Target, the thioredoxin domain of Saccharomyces cerevisiae OST6 (dolichyl-diphosphooligosaccharide--protein glycosyltransferase subunit OST6): QLKDDTGVITVTADNYPLLSRGVPGYFNILYITMRGTNSNGMSCQLCHDFEKTYHAVADVIRSQAPQSLNLFFTVDVNEVPQLVKDLKLQNVPHLVVYPPAESNKQSQFEWKTSPFYQYSLVPENAEN

Starting binder, a 124-residue nanobody: EVQLLESGGGEVQPGGSLRLSCAASGFTISTYYMSWYRQAPGKQREWVSIIETSGDINYAESVKGRFTISRDNAKNTLYLQMSSLRAEDTAVYYCARHANNGAVSLVGDDVDYWGQGTLVTVKP

Computed backbone of the complex, before any changes:
Amino acid sequence: QLKDDTGVITVTADNYPLLSRGVPGYFNILYITMRGTNSNGMSCQLCHDFEKTYHAVADVIRSQAPQSLNLFFTVDVNEVPQLVKDLKLQNVPHLVVYPPAESNKQSQFEWKTSPFYQYSLVPENAEN
Amino acid sequence: EVQLLESGGGEVQPGGSLRLSCAASGFTISTYYMSWYRQAPGKQREWVSIIETSGDINYAESVKGRFTISRDNAKNTLYLQMSSLRAEDTAVYYCARHANNGAVSLVGDDVDYWGQGTLVTVKP
């Protein structure tokens, strides 16, 4: 319904309370970005550069791995600051991956409290 | 060794102009986000303006239209041209370098080096 033509779902302040309950039978994959600037006037160029890659990967996985049951989301921290608090995020950009919940845990699944894998998209030694 | 050396501060009448300079050494300023901050007596330090590696520029609302940030990459120097100065612009002005690791912090300003500051006083 809010999916773009690559199948990526945009999280907003309005839909975050519902979407953050998650979809326990799927990989829930979140691209955490910042559009615009922060309070120090900084924009995030890496966030912008990676967004195209993320949508391309989402499209490929949707077409080539439909049985893996993947949902791809984008979250702009300026639009959804509650996510920053809920997941205790320190910087952008980030990739957050929730694996499918086991059947005995599906009623307990939500983004705020469920275990996830977090991948920093920043090179460790960017000044090399 | 990274150094940021501000100069150009002084006393000025309301409506006047000053140009601040920040001579950088130990790194190339065009490869870092560079900012000016200021701290008025008894107040918290506040962001004034930023120039990004791309050349994109942003200003705090309180100085927009009156201040201009620029850099001279050949001289490795950051500038702040201040015009139409007001009493509330009285502060110590600091040059700042933001960490260049690709990430943007959600919990801080990302400044890894500060200059020592230069005082701007707008006389009543």

The site had two main parts. Target loop residues N40 to S43 lay against binder Y33, Y37, W47, I50, E52, N58 and H98. The binder's CDR3 ran alongside target Q90 to V92, pairing backbone to backbone through V104 and L106.

Residues are numbered sequentially along each chain, not by an antibody scheme, and belong to the binder unless marked as the target's. No experiment stands behind these structures or binding outcomes; all are predictions.

## Mutant 1: S105D

S105 in CDR3 only grazed target N38, Q90 and N91. The affinity prediction for S105D was a decline from the starting design, which remained the baseline.

Aspartate made the same faint contacts, while V104 and D110 gained some packing. The contacts did not explain the loss, though a charge without a partner may have been costly.

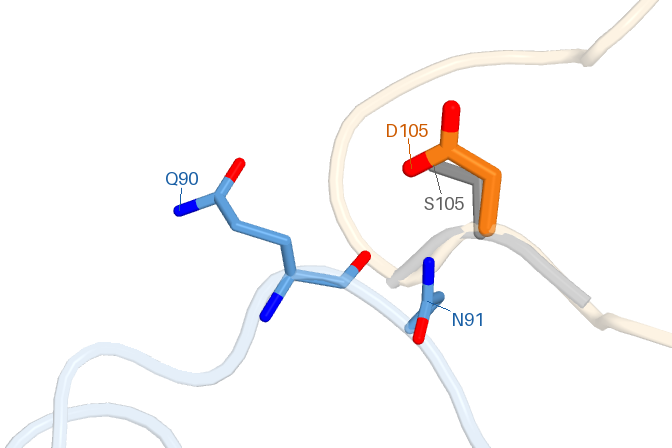
S105D beside target Q90 and N91, with the old side chain gray, the new one orange and target residues blue. In every panel, a dashed line is a polar contact in that particular model; some don't hold up in repeat predictions, and the text doesn't count them.

## Mutant 2: V107F

V107 in CDR3 rested against target Q90. When it came to V107F, predicted binding stayed about where it was, and the swap was not kept.

Phenylalanine leaned on the same glutamine. Despite added contacts elsewhere in CDR3, the larger ring seemed to offer little that valine did not.

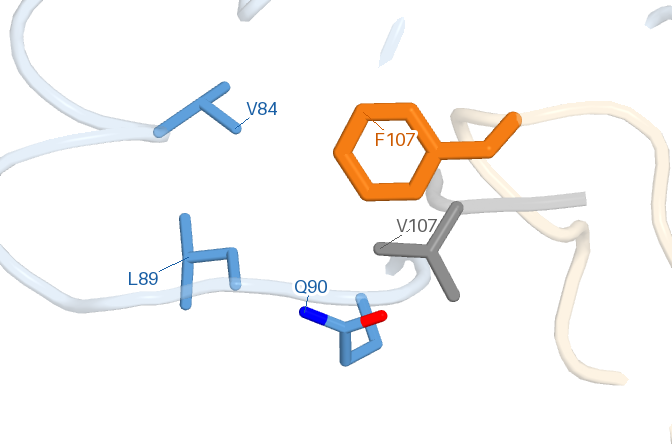
V107F with target V84, L89 and Q90.

## Mutant 3: N58E

N58 in CDR2 lay against target G41 and hydrogen-bonded to its backbone. In silico, N58E did not appreciably alter affinity, so the baseline stood.

Glutamate lost the bond and only brushed target T37 and G41, while D110 gained contact with target M42. The asparagine's bond was probably worth little.

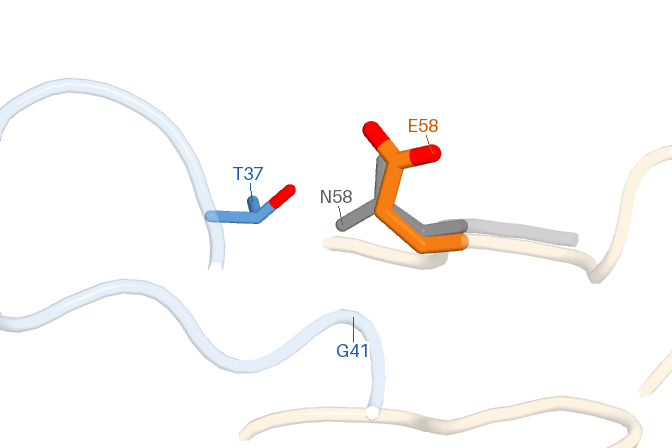
N58E with target T37 and G41.

## Mutant 4: N101D, A103Y, V104I, S105D

Four swaps were made in CDR3. Beforehand, N101 and S105 had only glancing contacts, A103 met target N91, and V104 touched target C44 and paired with the backbone of target V92. The predicted outcome was a slight improvement, and all four entered the baseline.

Y103 spread across target N91, V92, P93 and V122 and hydrogen-bonded to the backbone of target L121. I104 kept valine's contacts and added target M34, N38, M42 and S43. The D105 backbone bonded to target N38, while D101 stayed peripheral. Broader packing may have helped, but no single swap could be credited, and S105D alone had been unfavorable.

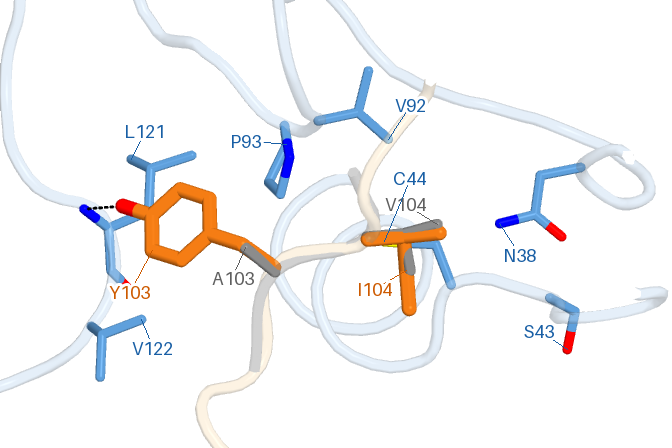
V104I and A103Y with target N38, S43, C44, V92, P93, L121 and V122.

## Mutant 5: A99K

A99 in CDR3 had no lasting contact with the target. For A99K, the affinity prediction was an improvement over the baseline, and lysine was carried forward.

K99 found no steady partner either, and the bond from D105 to target N38 disappeared. The contacts left the gain unexplained; an effect on loop shape, or on the charge of an aspartate-rich CDR3, was possible.

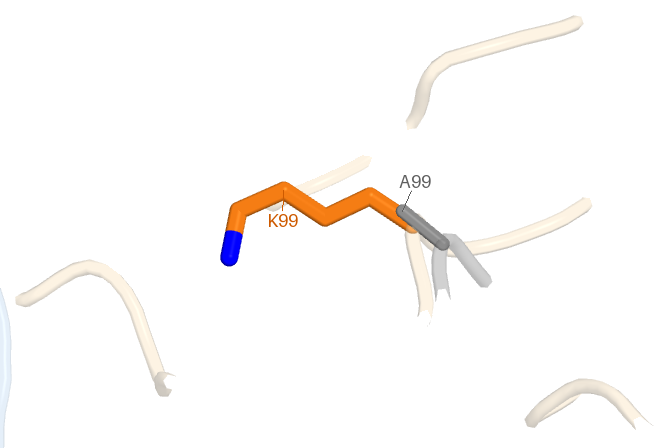
A99K, with no target residue near enough to be drawn.

## Mutant 6: Y33F

Y33 in CDR1 pressed against target M42 and hydrogen-bonded to the backbone of target S43. With Y33F, modelled binding got worse, and tyrosine stayed.

Phenylalanine preserved the methionine contact but had no hydroxyl for the bond. New contacts from Y32 and R97 to target E127, including a salt bridge, did not make up the difference, suggesting that the hydroxyl mattered.

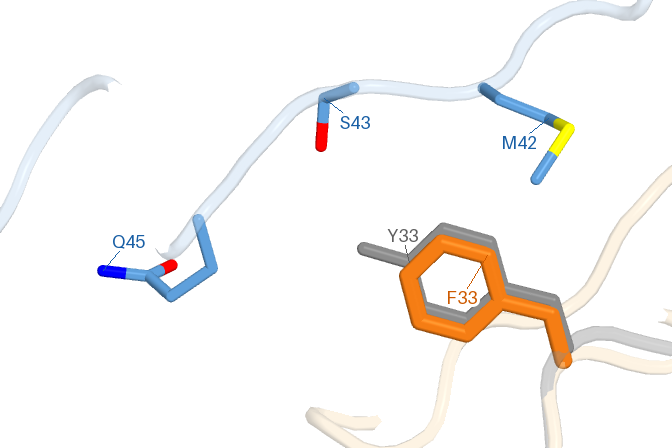
Y33F with target M42, S43 and Q45.

## Mutant 7: Y33D

The same tyrosine, spanning target M42 and S43, was swapped for aspartate. By computation, Y33D lowered affinity, and it was set aside.

D33 still touched target M42 but made no bond to target S43. Neither a ring alone nor a short polar group sufficed, probably because tyrosine supplied both the reach and the hydrogen-bonding tip.

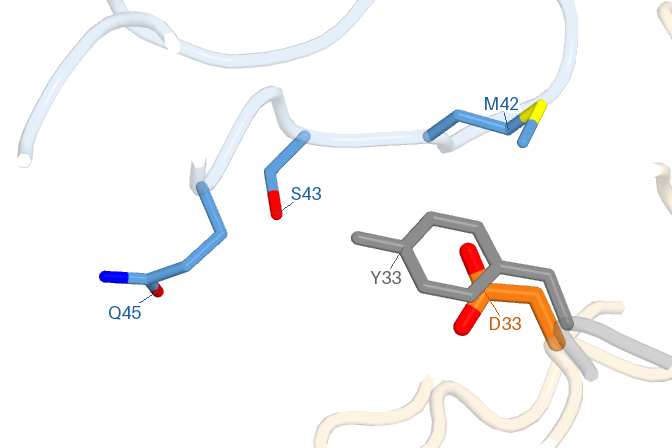
Y33D with target M42, S43 and Q45.

## Mutant 8: E52L, I104V, D105S, V107F

These swaps changed CDR2 and CDR3 together. E52 had hydrogen-bonded to both the side chain and backbone of target S43, I104 had touched target M34, M42 and C44, and D105 and V107 had made only light contact. The predicted result was a decline, and none was kept.

L52 lost the bonds to target S43, V104 lost target M34, and Y37 lost its bond to target N40. In exchange, the S105 backbone bonded to target N38 and F107 reached target V84. Removing the serine's polar partner was a plausible cause, though E52L was not isolated.

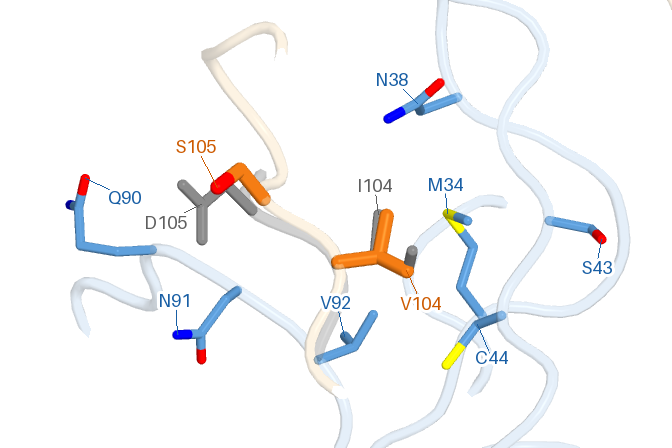
I104V and D105S with target M34, N38, S43, C44, Q90, N91 and V92.

## Mutant 9: Y33V, D101S, Y103L, I104Y

Y33 held target M42 and S43, D101 skimmed target V122, Y103 covered the patch around target P93, and I104 sat against target M34, M42 and C44. The affinity prediction for swapping all four was a steep decline from the baseline, which was retained.

The mutant could not be placed reliably on the target, so no new contacts could be read. Losing the Y33 hydroxyl and crowding position 104 with a ring were both reasonable suspects.

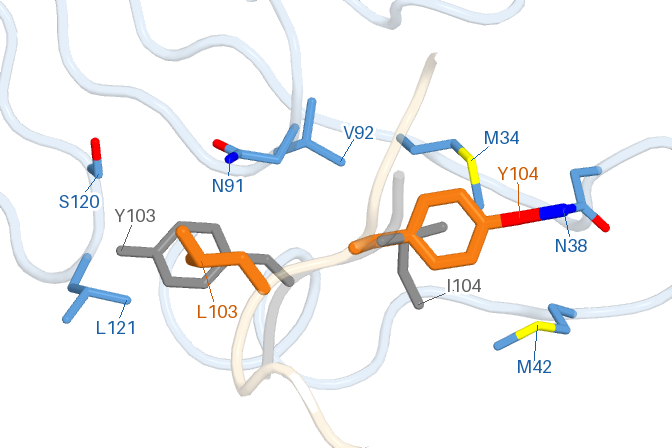
I104Y and Y103L with target M34, N38, M42, N91, V92, S120 and L121.

## Mutant 10: N100G

N100 in CDR3 made no persistent contact with the target. As for N100G, expected binding stayed much the same, and asparagine was retained.

Glycine was equally detached, although Y103 picked up target L46. The side chain at position 100 appeared to contribute little.

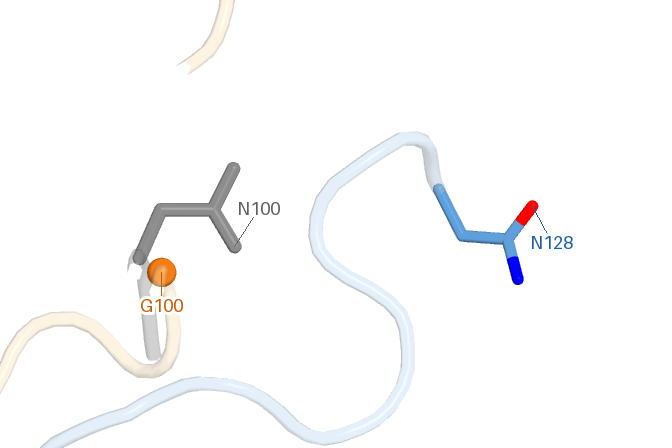
N100G with target N128.

## Mutant 11: D101N, Y103L, I104V, D105S

D101 and D105 lay at the fringe of the interface, Y103 stretched from target N91 to V122, and I104 met target M34, M42 and C44. In silico, these four swaps left affinity essentially unaltered, and the baseline stood.

L103 kept only target N91, and N101 had no steady contact. V104 traded target M34 for target N38 while preserving its backbone pairing, and the S105 backbone bonded to target N38. The tyrosine's broad footprint thus seemed dispensable in this combination.

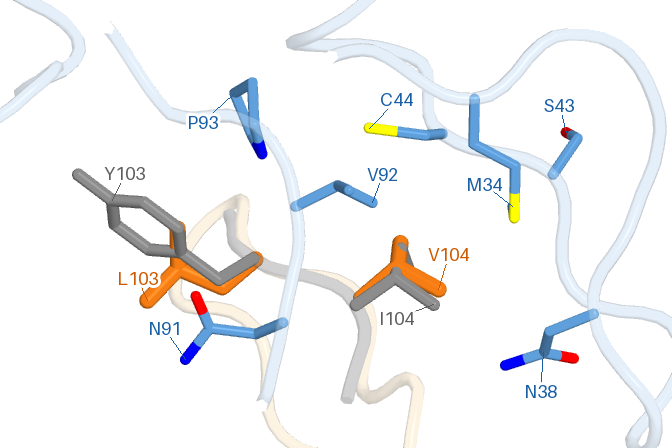
I104V and Y103L with target M34, N38, S43, C44, N91, V92 and P93.

## Mutant 12: I104H

A single swap, I104H, was made where isoleucine nestled among target M34, M42 and C44. The predicted outcome for binding was a large decline, and isoleucine stayed.

Histidine kept the backbone pairing with target V92 and even bonded to the backbone of target S43, with further gains at Y32 and Y103. However, it lost target M34, and the G108 backbone lost a bond to target N40. These nonpolar, sulfur-containing neighbors probably suited a compact aliphatic side chain better than a polar ring, which must shed water to be buried.

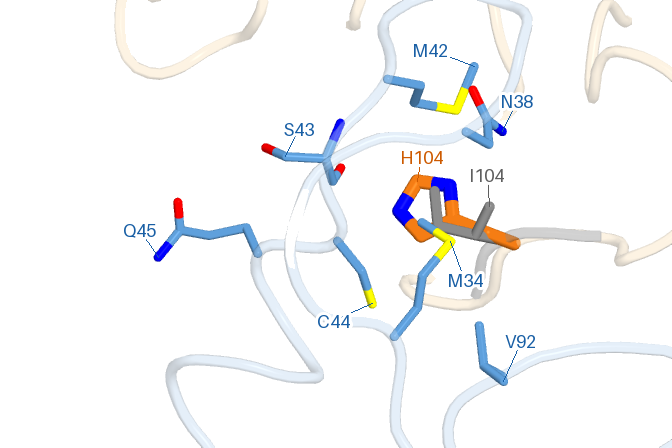
I104H with target M34, N38, M42, S43, C44, Q45 and V92.

## Mutant 13: E52Q, D101N, Y103G, V107F

E52 bonded to target S43 and Y103 covered the patch around target P93, while D101 and V107 grazed target V122 and Q90, respectively. With the four swaps together, predicted binding got worse, and none was adopted.

Q52 preserved the serine bonds, and N101 and F107 gained packing, but G103 hardly reached the target. Y33 lost its bond to target S43, as did G108 to target N40. Glycine may have loosened CDR3, or the hold on the target loop may have weakened; the causes could not be separated.

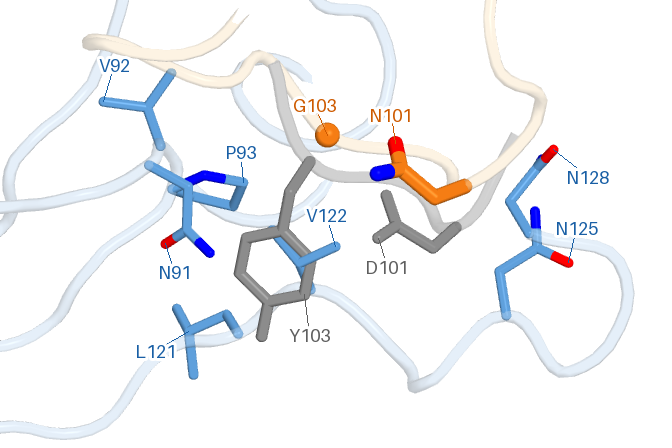
Y103G and D101N with target N91, V92, P93, L121, V122, N125 and N128.

## Mutant 14: D109L

D109 in CDR3 lightly touched target N40 and M42. The affinity prediction for D109L was a decline from the baseline, so aspartate remained.

Leucine only brushed target N40, and neighboring G108 lost its backbone bond to that residue. Aspartate may have supported the local loop shape, since its direct contacts seemed too slight to explain the loss.

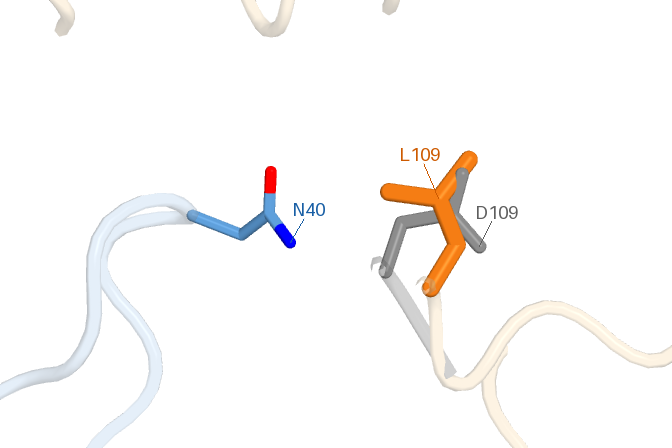
D109L with target N40.

## Mutant 15: D110N

D110 in CDR3 lay against target M42. When it came to D110N, modelled binding got better, and the swap joined the baseline.

Asparagine kept that contact, while N58 lost its packing against target G41 and G108 its bond to target N40. With no contact gained, a likely explanation was that a neutral amide cost less to bury beside methionine than a carboxylate.

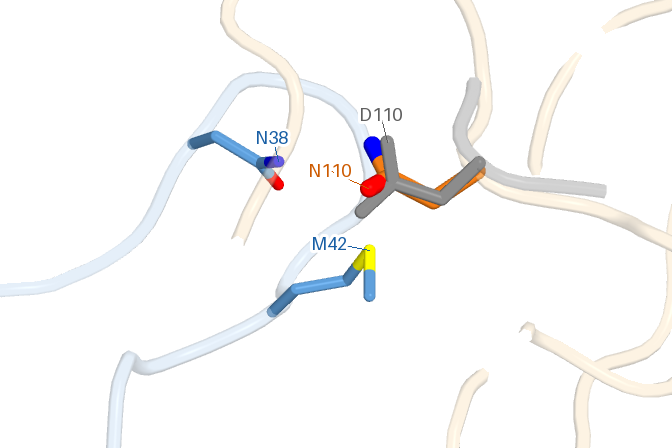
D110N with target N38 and M42.

## Mutant 16: E52L, N100L, D101L, L106D

E52 bonded to target S43, while N100 and D101 made little or no contact. L106 sat among target V84, L89, Q90, N91 and V92 and paired with the backbone of target Q90. By computation, the four swaps lowered affinity sharply, and all were discarded.

No dependable bound arrangement emerged. Putting a charge in leucine's largely nonpolar seat was a likely cause, as was losing the E52 bonds, but neither was tested alone.

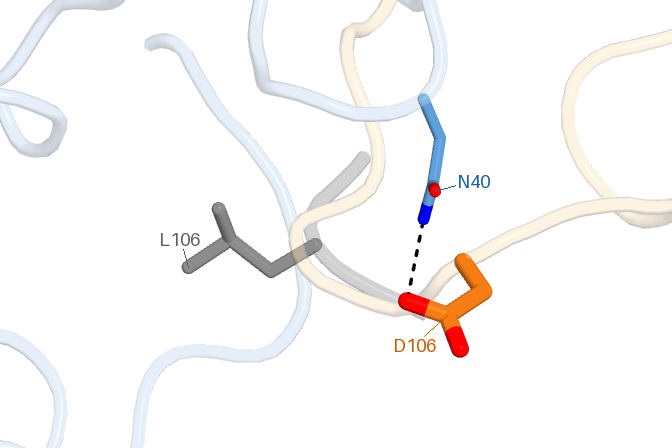
L106D with target N40, the old binder laid onto the new pose.

## Mutant 17: Y103A

The swap Y103A removed a ring that covered target N91, V92, P93 and V122 and hydrogen-bonded to target S120 and L121. The predicted outcome was no real change, and the baseline kept tyrosine.

Alanine touched only target N91. I104 traded packing against target M34 for target V92, and L106 gained target V77. Either these adjustments compensated, or the tyrosine's many contacts had been worth little.

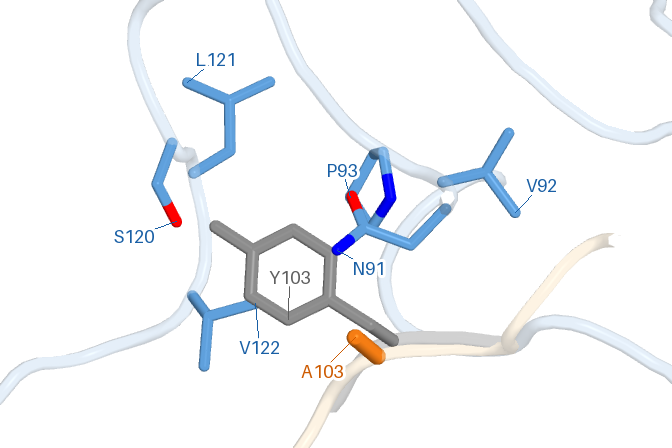
Y103A with target N91, V92, P93, S120, L121 and V122.

## The resulting design

The best design was mutant 15, carrying A99K, N101D, A103Y, V104I, S105D and D110N. Its predicted binding was far better than that of the start, and its interface was modelled with confidence.

Final sequence: EVQLLESGGGEVQPGGSLRLSCAASGFTISTYYMSWYRQAPGKQREWVSIIETSGDINYAESVKGRFTISRDNAKNTLYLQMSSLRAEDTAVYYCARHKNDGYIDLVGDNVDYWGQGTLVTVKP

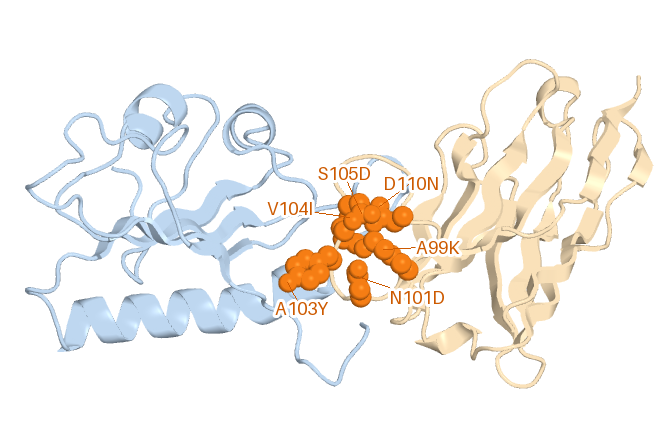
The whole final complex, with the target pale blue, the binder pale orange and side chains that differ from the start as orange spheres.

The predictions favored a binder that held the target's N40 to S43 loop with well-placed hydrogen bonds. That meant tyrosine at 33 and probably a polar partner for target S43, such as glutamate, at 52. Y37, W47, I50 and H98 completed this surface but were never varied. Beside target M42, neutral asparagine was preferred to aspartate at 110.

In CDR3, they favored isoleucine or valine at 104 and, on less direct evidence, leucine at 106, both positions pairing with the target's backbone. Lysine at 99 and aspartate at 109 were preferred despite little direct contact, whereas the heavily contacting position 103 tolerated alanine. Positions 58, 100 and 107 accepted the single swaps tried.

The changes to avoid, by these predictions, were removing the Y33 hydroxyl, placing a polar ring at 104 and putting leucine at 109. Leucine at 52 and aspartate at 106 were also suspect, although they appeared only alongside other swaps.